Mutations in a nanobody against PaREP6

The target was PaREP6, a protein from the TACK group of archaea, and the sequence used may be a single domain of it. The site comprised a helical stretch near the N-terminus, rich in glutamate and arginine, and loop residues from both ends of the chain.

Target sequence: MERTVEELREYEEEAREIRKRRANWDFINSQSPRIRAALIYYIEKGDLRIAQKLSGLPLEDFREMLRRAGIPTTYF

Starting nanobody (VHH, 116 residues): QLQLVESGGGLVQAGGSMRLSCAASGTITNYQLGWHRQAPGKQRELVAKIFLDKTDYDDSVKGRFTISRDNTKNTVYLQMNSLKVEDTAVYYCAARNVLRIGEEYWGQGTQVTVSS

This is the structural model for those sequences.
Amino acid sequence: MERTVEELREYEEEAREIRKRRANWDFINSQSPRIRAALIYYIEKGDLRIAQKLSGLPLEDFREMLRRAGIPTTYF
Amino acid sequence: QLQLVESGGGLVQAGGSMRLSCAASGTITNYQLGWHRQAPGKQRELVAKIFLDKTDYDDSVKGRFTISRDNTKNTVYLQMNSLKVEDTAVYYCAARNVLRIGEEYWGQGTQVTVSS
């Protein structure tokens, strides 16, 4: 079933709230400025590729940082 | 796979109250939960939804119905007060996975009949 723009916006808002609630902010705030900024970007935007590029880490290393930070990822 | 089972429906007099329950087979933390209803000859309509601590209601039930959830029991409730004949419908519990777009689960429904 095709999703409306409003439904997709709701999904994005809900996923962002879950990321914010589950994130370990002590861990995030203890990271280097570059890594911290990338994790915060992912929490806010949910864009894995852009956040990964901002981090400067290889993709699997960035995914591990998300896991350590408690940040769940959205599956499409 | 999440399974949803509704209970608590039945016959009630207008002005009365009824509480529906929806038991889920697993954790409901990452889900938007909702109650929908379908009256005879009508399309299924959203009645109430809940995500985290946020709720939303159809205008026809505001002030009369309350949706709530208990994550420790994986259960969603619909408290229906001041029931009207027009609330007569099959009520369905639905769960939408907010982390997996397109993943939705539905119960089989429970009949609510409001007599005058």
């Amino acid at each position: 079933m095709e999703r409306t723009v409003e439904e997709l916006r709701e999904y994005e808002e809900e996923a962002r709230e879950i990321r914010k609630r589950r994130a370990n902010w002590d861990f995030i705030n203890s990271q280097s400025p570059r890594i911290r900024a990338a994790l915060i970007y992912y929490i806010e935007k949910g864009d894995l590729r852009i956040a990964q590029k901002l981090s400067g880490l290889p993709l699997e290393d960035f995914r591990e940082m998300l896991r350590r930070a408690g940040i769940p990822t959205t599956y499409f | 796979q999440l399974q949803l089972v509704e209970s608590g429906g039945g016959l009630v007099q207008a002005g009365g109250s009824m509480r529906l329950s929806c038991a889920a087979s697993g954790t409901i933390t990452n889900y938007q939960l909702g109650w929908h209803r379908q009256a005879p000859g009508k399309q299924r309509e959203l009645v109430a939804k809940i995500f985290l601590d946020k709720t939303d209601y159809d205008d026809s039930v505001k002030g009369r119905f309350t949706i709530s959830r208990d994550n420790t029991k994986n259960t969603v409730y619909l408290q229906m007060n001041s029931l009207k004949v027009e609330d007569t419908a099959v009520y369905y519990c639905a769960a939408r996975n907010v982390l997996r777009i397109g993943e939705e689960y539905w119960g089989q429904g429970t009949q609510v009949t409001v007599s005058s």

Every structure and outcome here reflects a computed view of the interface rather than a laboratory measurement. Residues are numbered sequentially along each chain, not by an antibody scheme. Each variant was made from, and compared with, the best design up to that point, called the baseline.

The first variant, Gly102Met in CDR3, was expected to decrease binding relative to the starting design. The glycine backbone had hydrogen-bonded to target Tyr11, and with methionine the binder could not be placed reliably. There may have been little room for a side chain, or the loop may have needed glycine's flexibility. The baseline was unchanged.

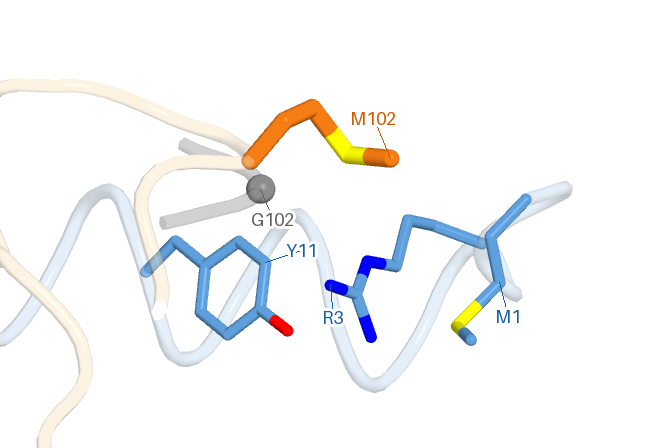
Gly102Met near target Met1, Arg3 and Tyr11, with the old residue in gray, the new one in orange and target residues in blue. Each close-up shows one of several predicted models, with close polar atoms joined by dashes; some don't hold up in repeat predictions, and the text doesn't count them.

Phe51Glu, in CDR2, sharply reduced predicted binding and was dropped. The phenylalanine had rested against target Glu14 and Ile18, and no dependable complex emerged without it. Glutamate removed a broad nonpolar surface and put a negative charge beside an acidic part of the helix, and both probably hurt.

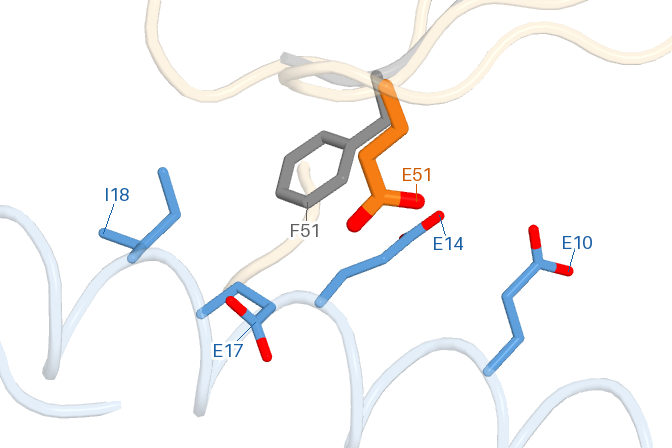
Phe51Glu overlaid on the earlier pose, with target Glu10, Glu14, Glu17 and Ile18.

The variant combining Phe51Ser and Gly102Tyr fell far short of the baseline in modelled binding and was discarded. Its position on the target was uncertain. Serine was probably too small to cover target Glu14 and Ile18, while tyrosine added bulk where the binder's backbone had met target Tyr11. The share of each mutation could not be separated.

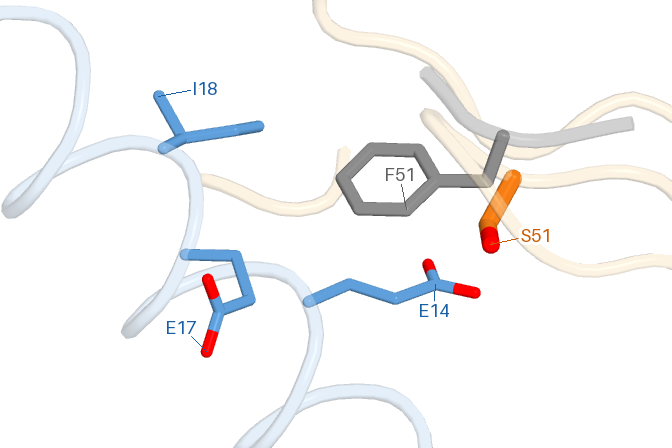
Phe51Ser with target Glu14, Glu17 and Ile18.

The Asn30Asp variant, in CDR1, was predicted to gain affinity and became the baseline. Asparagine had hydrogen-bonded to target Arg22, whereas aspartate formed a salt bridge with it and also lay against target Ile18. Adding a complementary charge with almost no change in shape was the likely benefit. Elsewhere, binder Gln32 gained hydrogen bonds to target Glu10 and Glu14, and binder Glu104 lost its salt bridge to target Arg3.

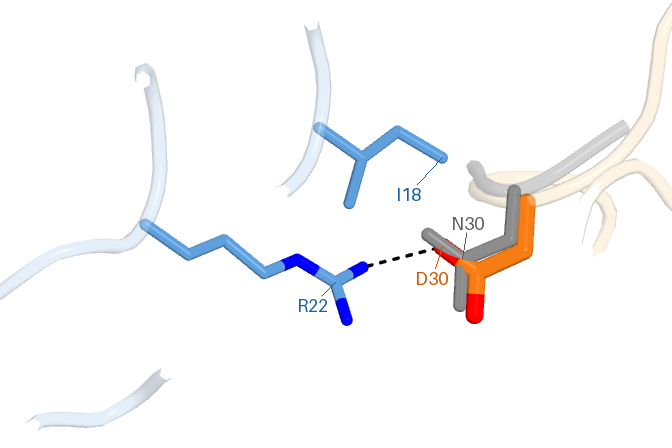
Asn30Asp with target Ile18 and Arg22.

Carrying Arg96Tyr and Leu99Ile in CDR3, the binder formed a much weaker predicted interaction, and neither mutation was kept. Binder Arg96 had made salt bridges with target Glu10 and Glu14 and leaned on target Tyr11. Binder Leu99 had fitted against target Ile18 and Pro72, with its backbone hydrogen-bonded to that of target Tyr75. The variant had no clear binding mode, perhaps through the lost charge, the different branching of isoleucine, or both.

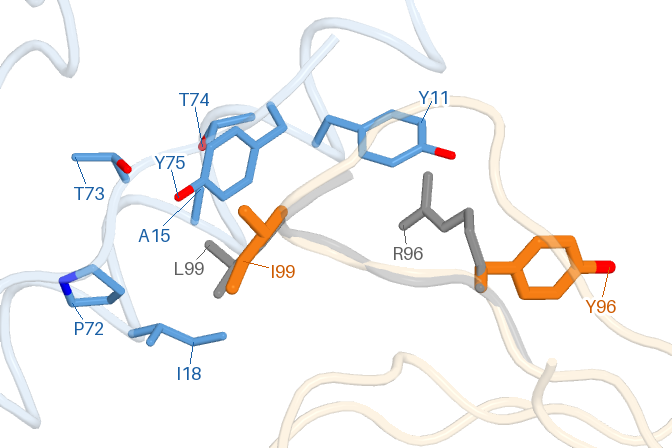
Arg96Tyr and Leu99Ile overlaid on the earlier pose, with target Tyr11, Ile18, Pro72 and Tyr75.

With Val98Glu and Gly102Val, both in CDR3, binding was expected to decrease greatly, so the baseline stood. Binder Val98 had touched target Glu14 and Ile18, where a glutamate risked charge repulsion and poor packing. Valine at 102 may have strained the backbone that bonded to target Tyr11. The modelled complex was too uncertain to confirm either explanation.

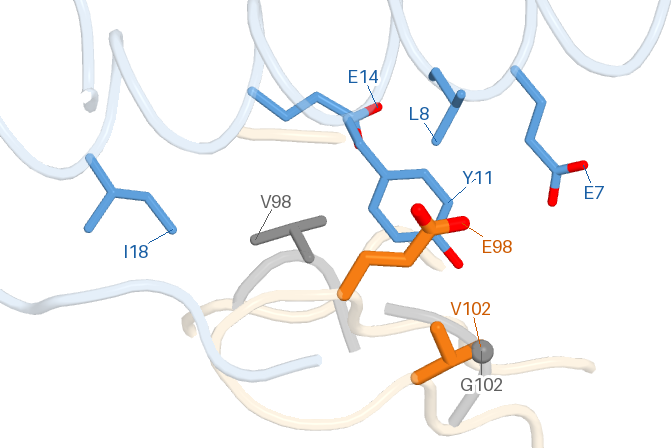
Val98Glu and Gly102Val overlaid on the earlier pose, with target Tyr11, Glu14 and Ile18.

What Asp30Tyr did was cut predicted binding steeply, and it was rejected. The aspartate had paired with target Arg22 beside Ile18, and the tyrosine variant had no well-defined placement. A large neutral ring could not supply that salt bridge and may have crowded CDR1 against the helix.

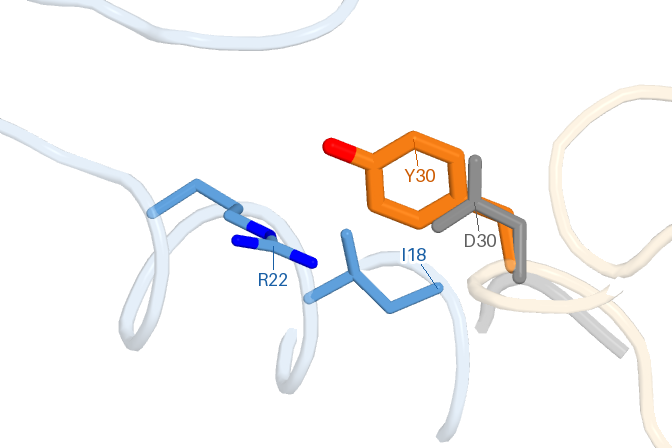
Asp30Tyr with target Ile18 and Arg22.

The Thr29Val variant roughly paralleled the baseline in predicted binding and was not adopted. This CDR1 threonine had only grazed target Arg22, and valine made similarly marginal contact with target Ile18 and Arg21. At the rim of the interface, exchanging a hydroxyl for a methyl group apparently mattered little.

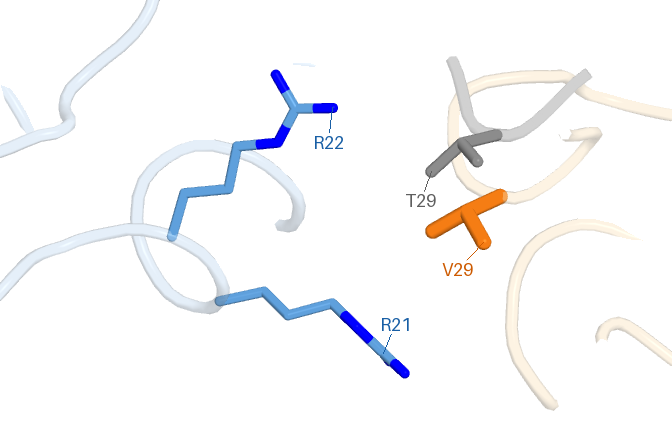
Thr29Val with target Arg21 and Arg22.

The Asp30Thr variant was predicted to lose a great deal of affinity, so aspartate stayed. No trustworthy arrangement was found once its salt bridge to target Arg22 and contact with target Ile18 were removed. Charge was probably not the whole reason, since the original asparagine was also neutral yet had bonded to that arginine. The short, branched threonine may also have had the wrong reach.

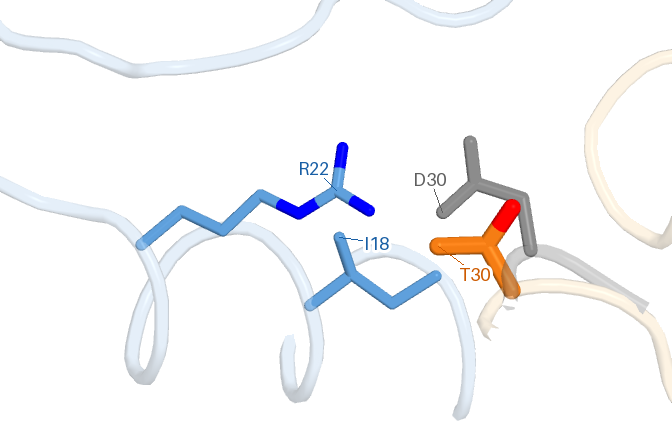
Asp30Thr overlaid on the earlier pose, with target Ile18 and Arg22.

With Leu99Asn and Arg100Ile in CDR3, the computed interaction was far weaker than the baseline's, and the pair was set aside. The binder's placement became unreliable. Asparagine put a polar amide where leucine had met the nonpolar target Ile18 and Pro72, and isoleucine replaced a long side chain that had lain against target Tyr75. Either could have loosened the loop's hold.

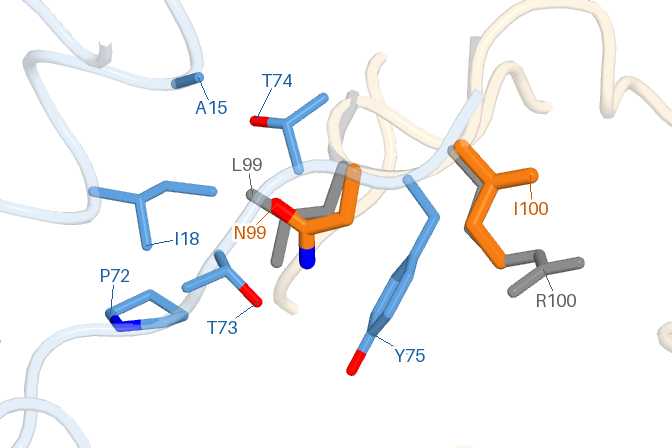
Leu99Asn and Arg100Ile overlaid on the earlier pose, with target Ile18, Pro72 and Tyr75.

When Arg96Tyr was tried alone, binding was expected to fall far below the baseline, and arginine was retained. Tyrosine could not reproduce the salt bridges to target Glu10 and Glu14, which probably explained the lack of a convincing complex. This mutation was enough to account for the earlier loss alongside Leu99Ile, leaving the effect of that isoleucine unknown.

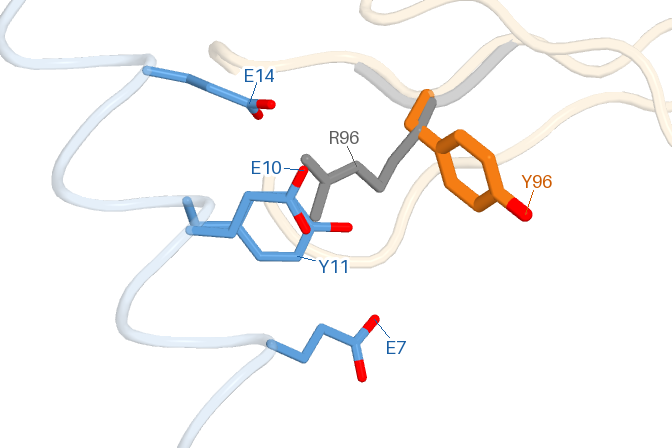
Arg96Tyr overlaid on the earlier pose, with target Glu7, Glu10, Tyr11 and Glu14.

Together, Val98Ile and Leu99Tyr greatly reduced predicted binding and were not carried forward. Binder Val98 had sat against target Glu14 and Ile18, and binder Leu99 against target Ile18 and Pro72. Enlarging both neighbors may have overfilled the space, or the tyrosine hydroxyl may have lacked a partner. The variant's geometry was too doubtful to tell.

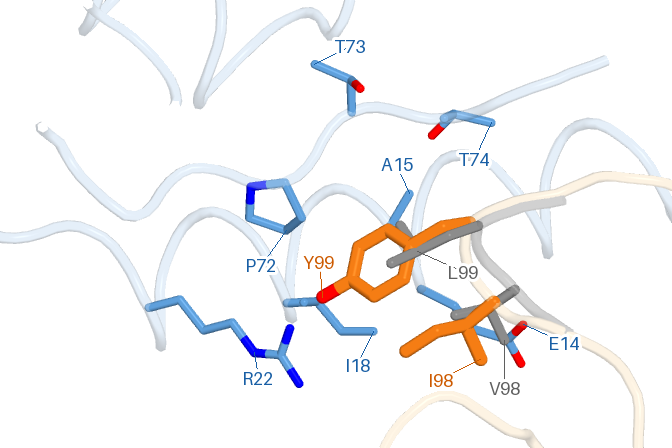
Val98Ile and Leu99Tyr overlaid on the earlier pose, with target Glu14, Ala15, Ile18 and Pro72.

The variant with Gln32Tyr in CDR1 and Phe51Ala in CDR2 badly underperformed the baseline in modelled binding and was dropped. It had no settled position on the target. Tyrosine replaced the amide that had hydrogen-bonded to target Glu10 and Glu14, and alanine removed the ring covering target Glu14 and Ile18. The result agreed with the earlier losses at position 51, although the bulkier residue at 32 may have contributed.

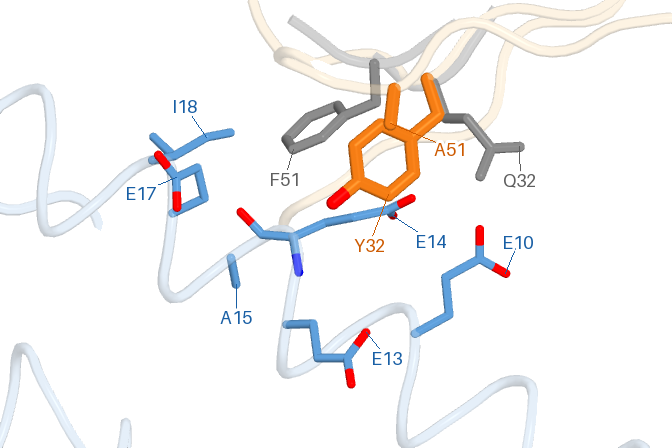
Gln32Tyr and Phe51Ala overlaid on the earlier pose, with target Glu10, Glu14, Glu17 and Ile18.

The variant with Gln32Asn and Leu99Phe was predicted to gain affinity, and both mutations joined Asn30Asp in the baseline. Phenylalanine kept leucine's contacts with target Ile18 and Pro72 and the backbone hydrogen bond to target Tyr75, while also reaching target Ala15 and Thr74. The shorter binder Asn32 bonded to target Glu14 but no longer to Glu10. Binder Val98 gained contact with target Ala15, and binder Arg96 stopped packing against target Glu10 while keeping the salt bridge. A nonpolar ring plausibly filled the space between the target's helix and C-terminal loop more fully, but neither mutation was tested alone.

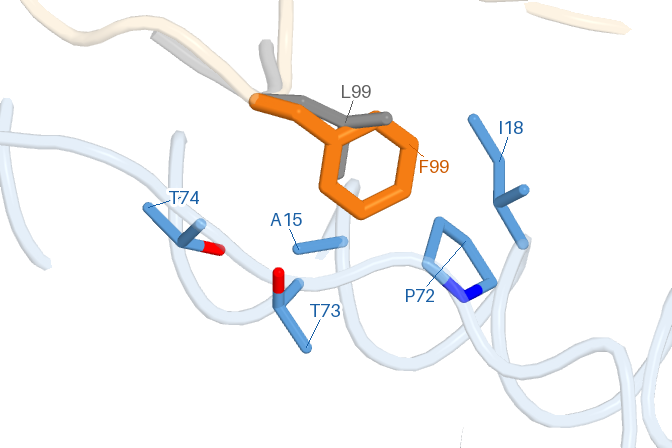
Leu99Phe with target Ala15, Ile18, Pro72, Thr73 and Thr74.

Carrying Thr29Asp in CDR1 and Asp53Glu in CDR2, the binder formed a far stronger predicted interaction and became the new baseline. Position 29 remained peripheral, brushing target Ile18 as well as Arg22, and glutamate at 53 made the same salt bridge to target Arg21 that aspartate had. Binder Val98 lost its contact with target Ile18. These contacts did not explain so large a gain. Extra negative charge near the target's arginines and a longer reach at 53 were possible reasons, with neither isolated.

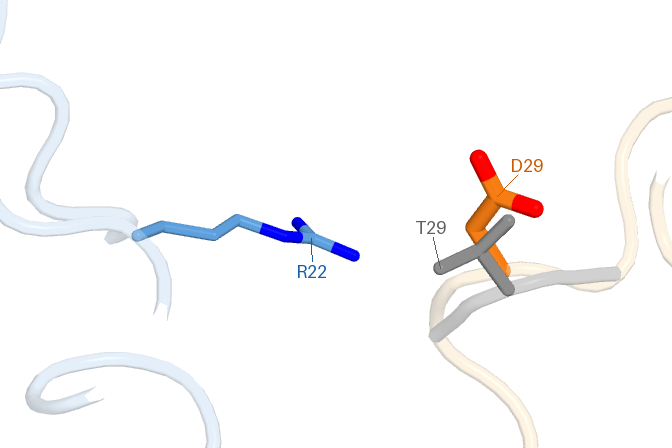
Thr29Asp with target Arg22.

Once Phe51Tyr and Leu52Asp were introduced in CDR2, binding was expected to decrease sharply, and the baseline was kept. Binder Phe51 had covered target Glu14, Glu17 and Ile18, and binder Leu52 had lain along target Glu17 and Arg21. The variant could not be positioned with confidence. Burying the new hydroxyl may have been costly, and aspartate may have given up leucine's packing while repelling target Glu17.

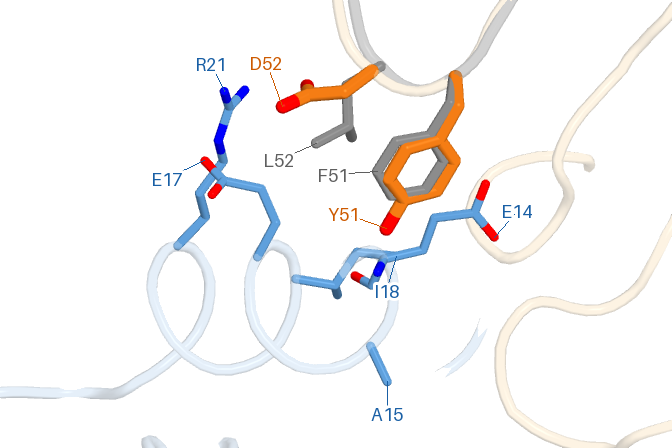
Phe51Tyr and Leu52Asp overlaid on the earlier pose, with target Glu14, Glu17, Ile18 and Arg21.

The effect of Phe51Asn with Ile101Asn was a large reduction in predicted binding, and both were discarded. In CDR3, Ile101 had nestled against target Tyr11, Thr74 and Phe76, with a backbone hydrogen bond to target Tyr75. Small polar amides there and at the helix-facing position 51 probably weakened both nonpolar patches, and no reliable complex was obtained.

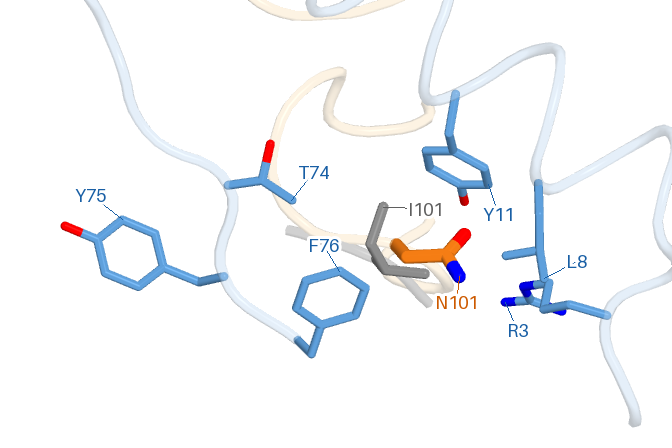
Ile101Asn with target Leu8, Tyr11, Thr74, Tyr75 and Phe76.

The best design overall carried Thr29Asp, Asn30Asp, Gln32Asn, Asp53Glu and Leu99Phe. It was predicted to bind far better than the starting nanobody, with a confidently modelled interface in which binder Glu104 again paired with target Arg3.

Final sequence: QLQLVESGGGLVQAGGSMRLSCAASGTIDDYNLGWHRQAPGKQRELVAKIFLEKTDYDDSVKGRFTISRDNTKNTVYLQMNSLKVEDTAVYYCAARNVFRIGEEYWGQGTQVTVSS

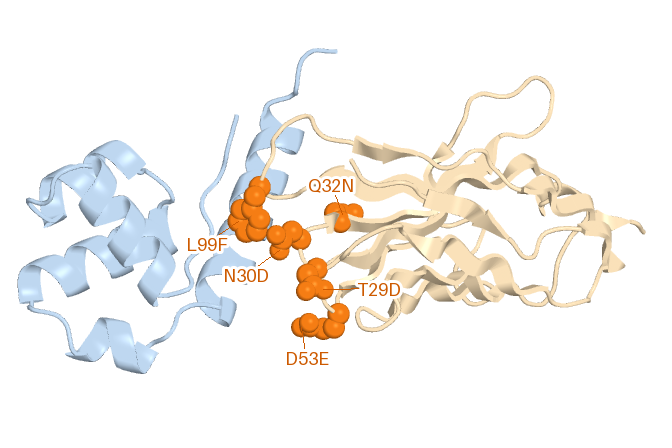
The final complex, with the target in pale blue, the binder in pale orange and the side chains that differ from the start as orange spheres.

Taken together, the predictions favored a binder that matched the changing charge along the target helix. Binder Lys49 and Arg96 met the acidic part, both pairing with target Glu10 and the arginine also with Glu14, to which binder Asn32 added a hydrogen bond. At the basic end, binder Asp30 and Glu53 paired with target Arg22 and Arg21 respectively, with binder Asp29 nearby. Single mutations gave the clearest support to aspartate at 30 and arginine at 96.

The predictions also favored nonpolar side chains at the center of the site. Binder Phe51, Leu52 and Val98 lay on the helix, while Phe99 and Ile101 spanned the helix and the C-terminal loop. Their backbone hydrogen bonds tied these last two to target Tyr75, against which binder Arg100 rested. The changes to avoid were glutamate at 51, tyrosine at 96, tyrosine or threonine at 30, and methionine at 102. Every other replacement of Phe51 or Gly102 was also disfavored, as were polar residues at 52, 98, 99 and 101, although that evidence came only from paired mutations.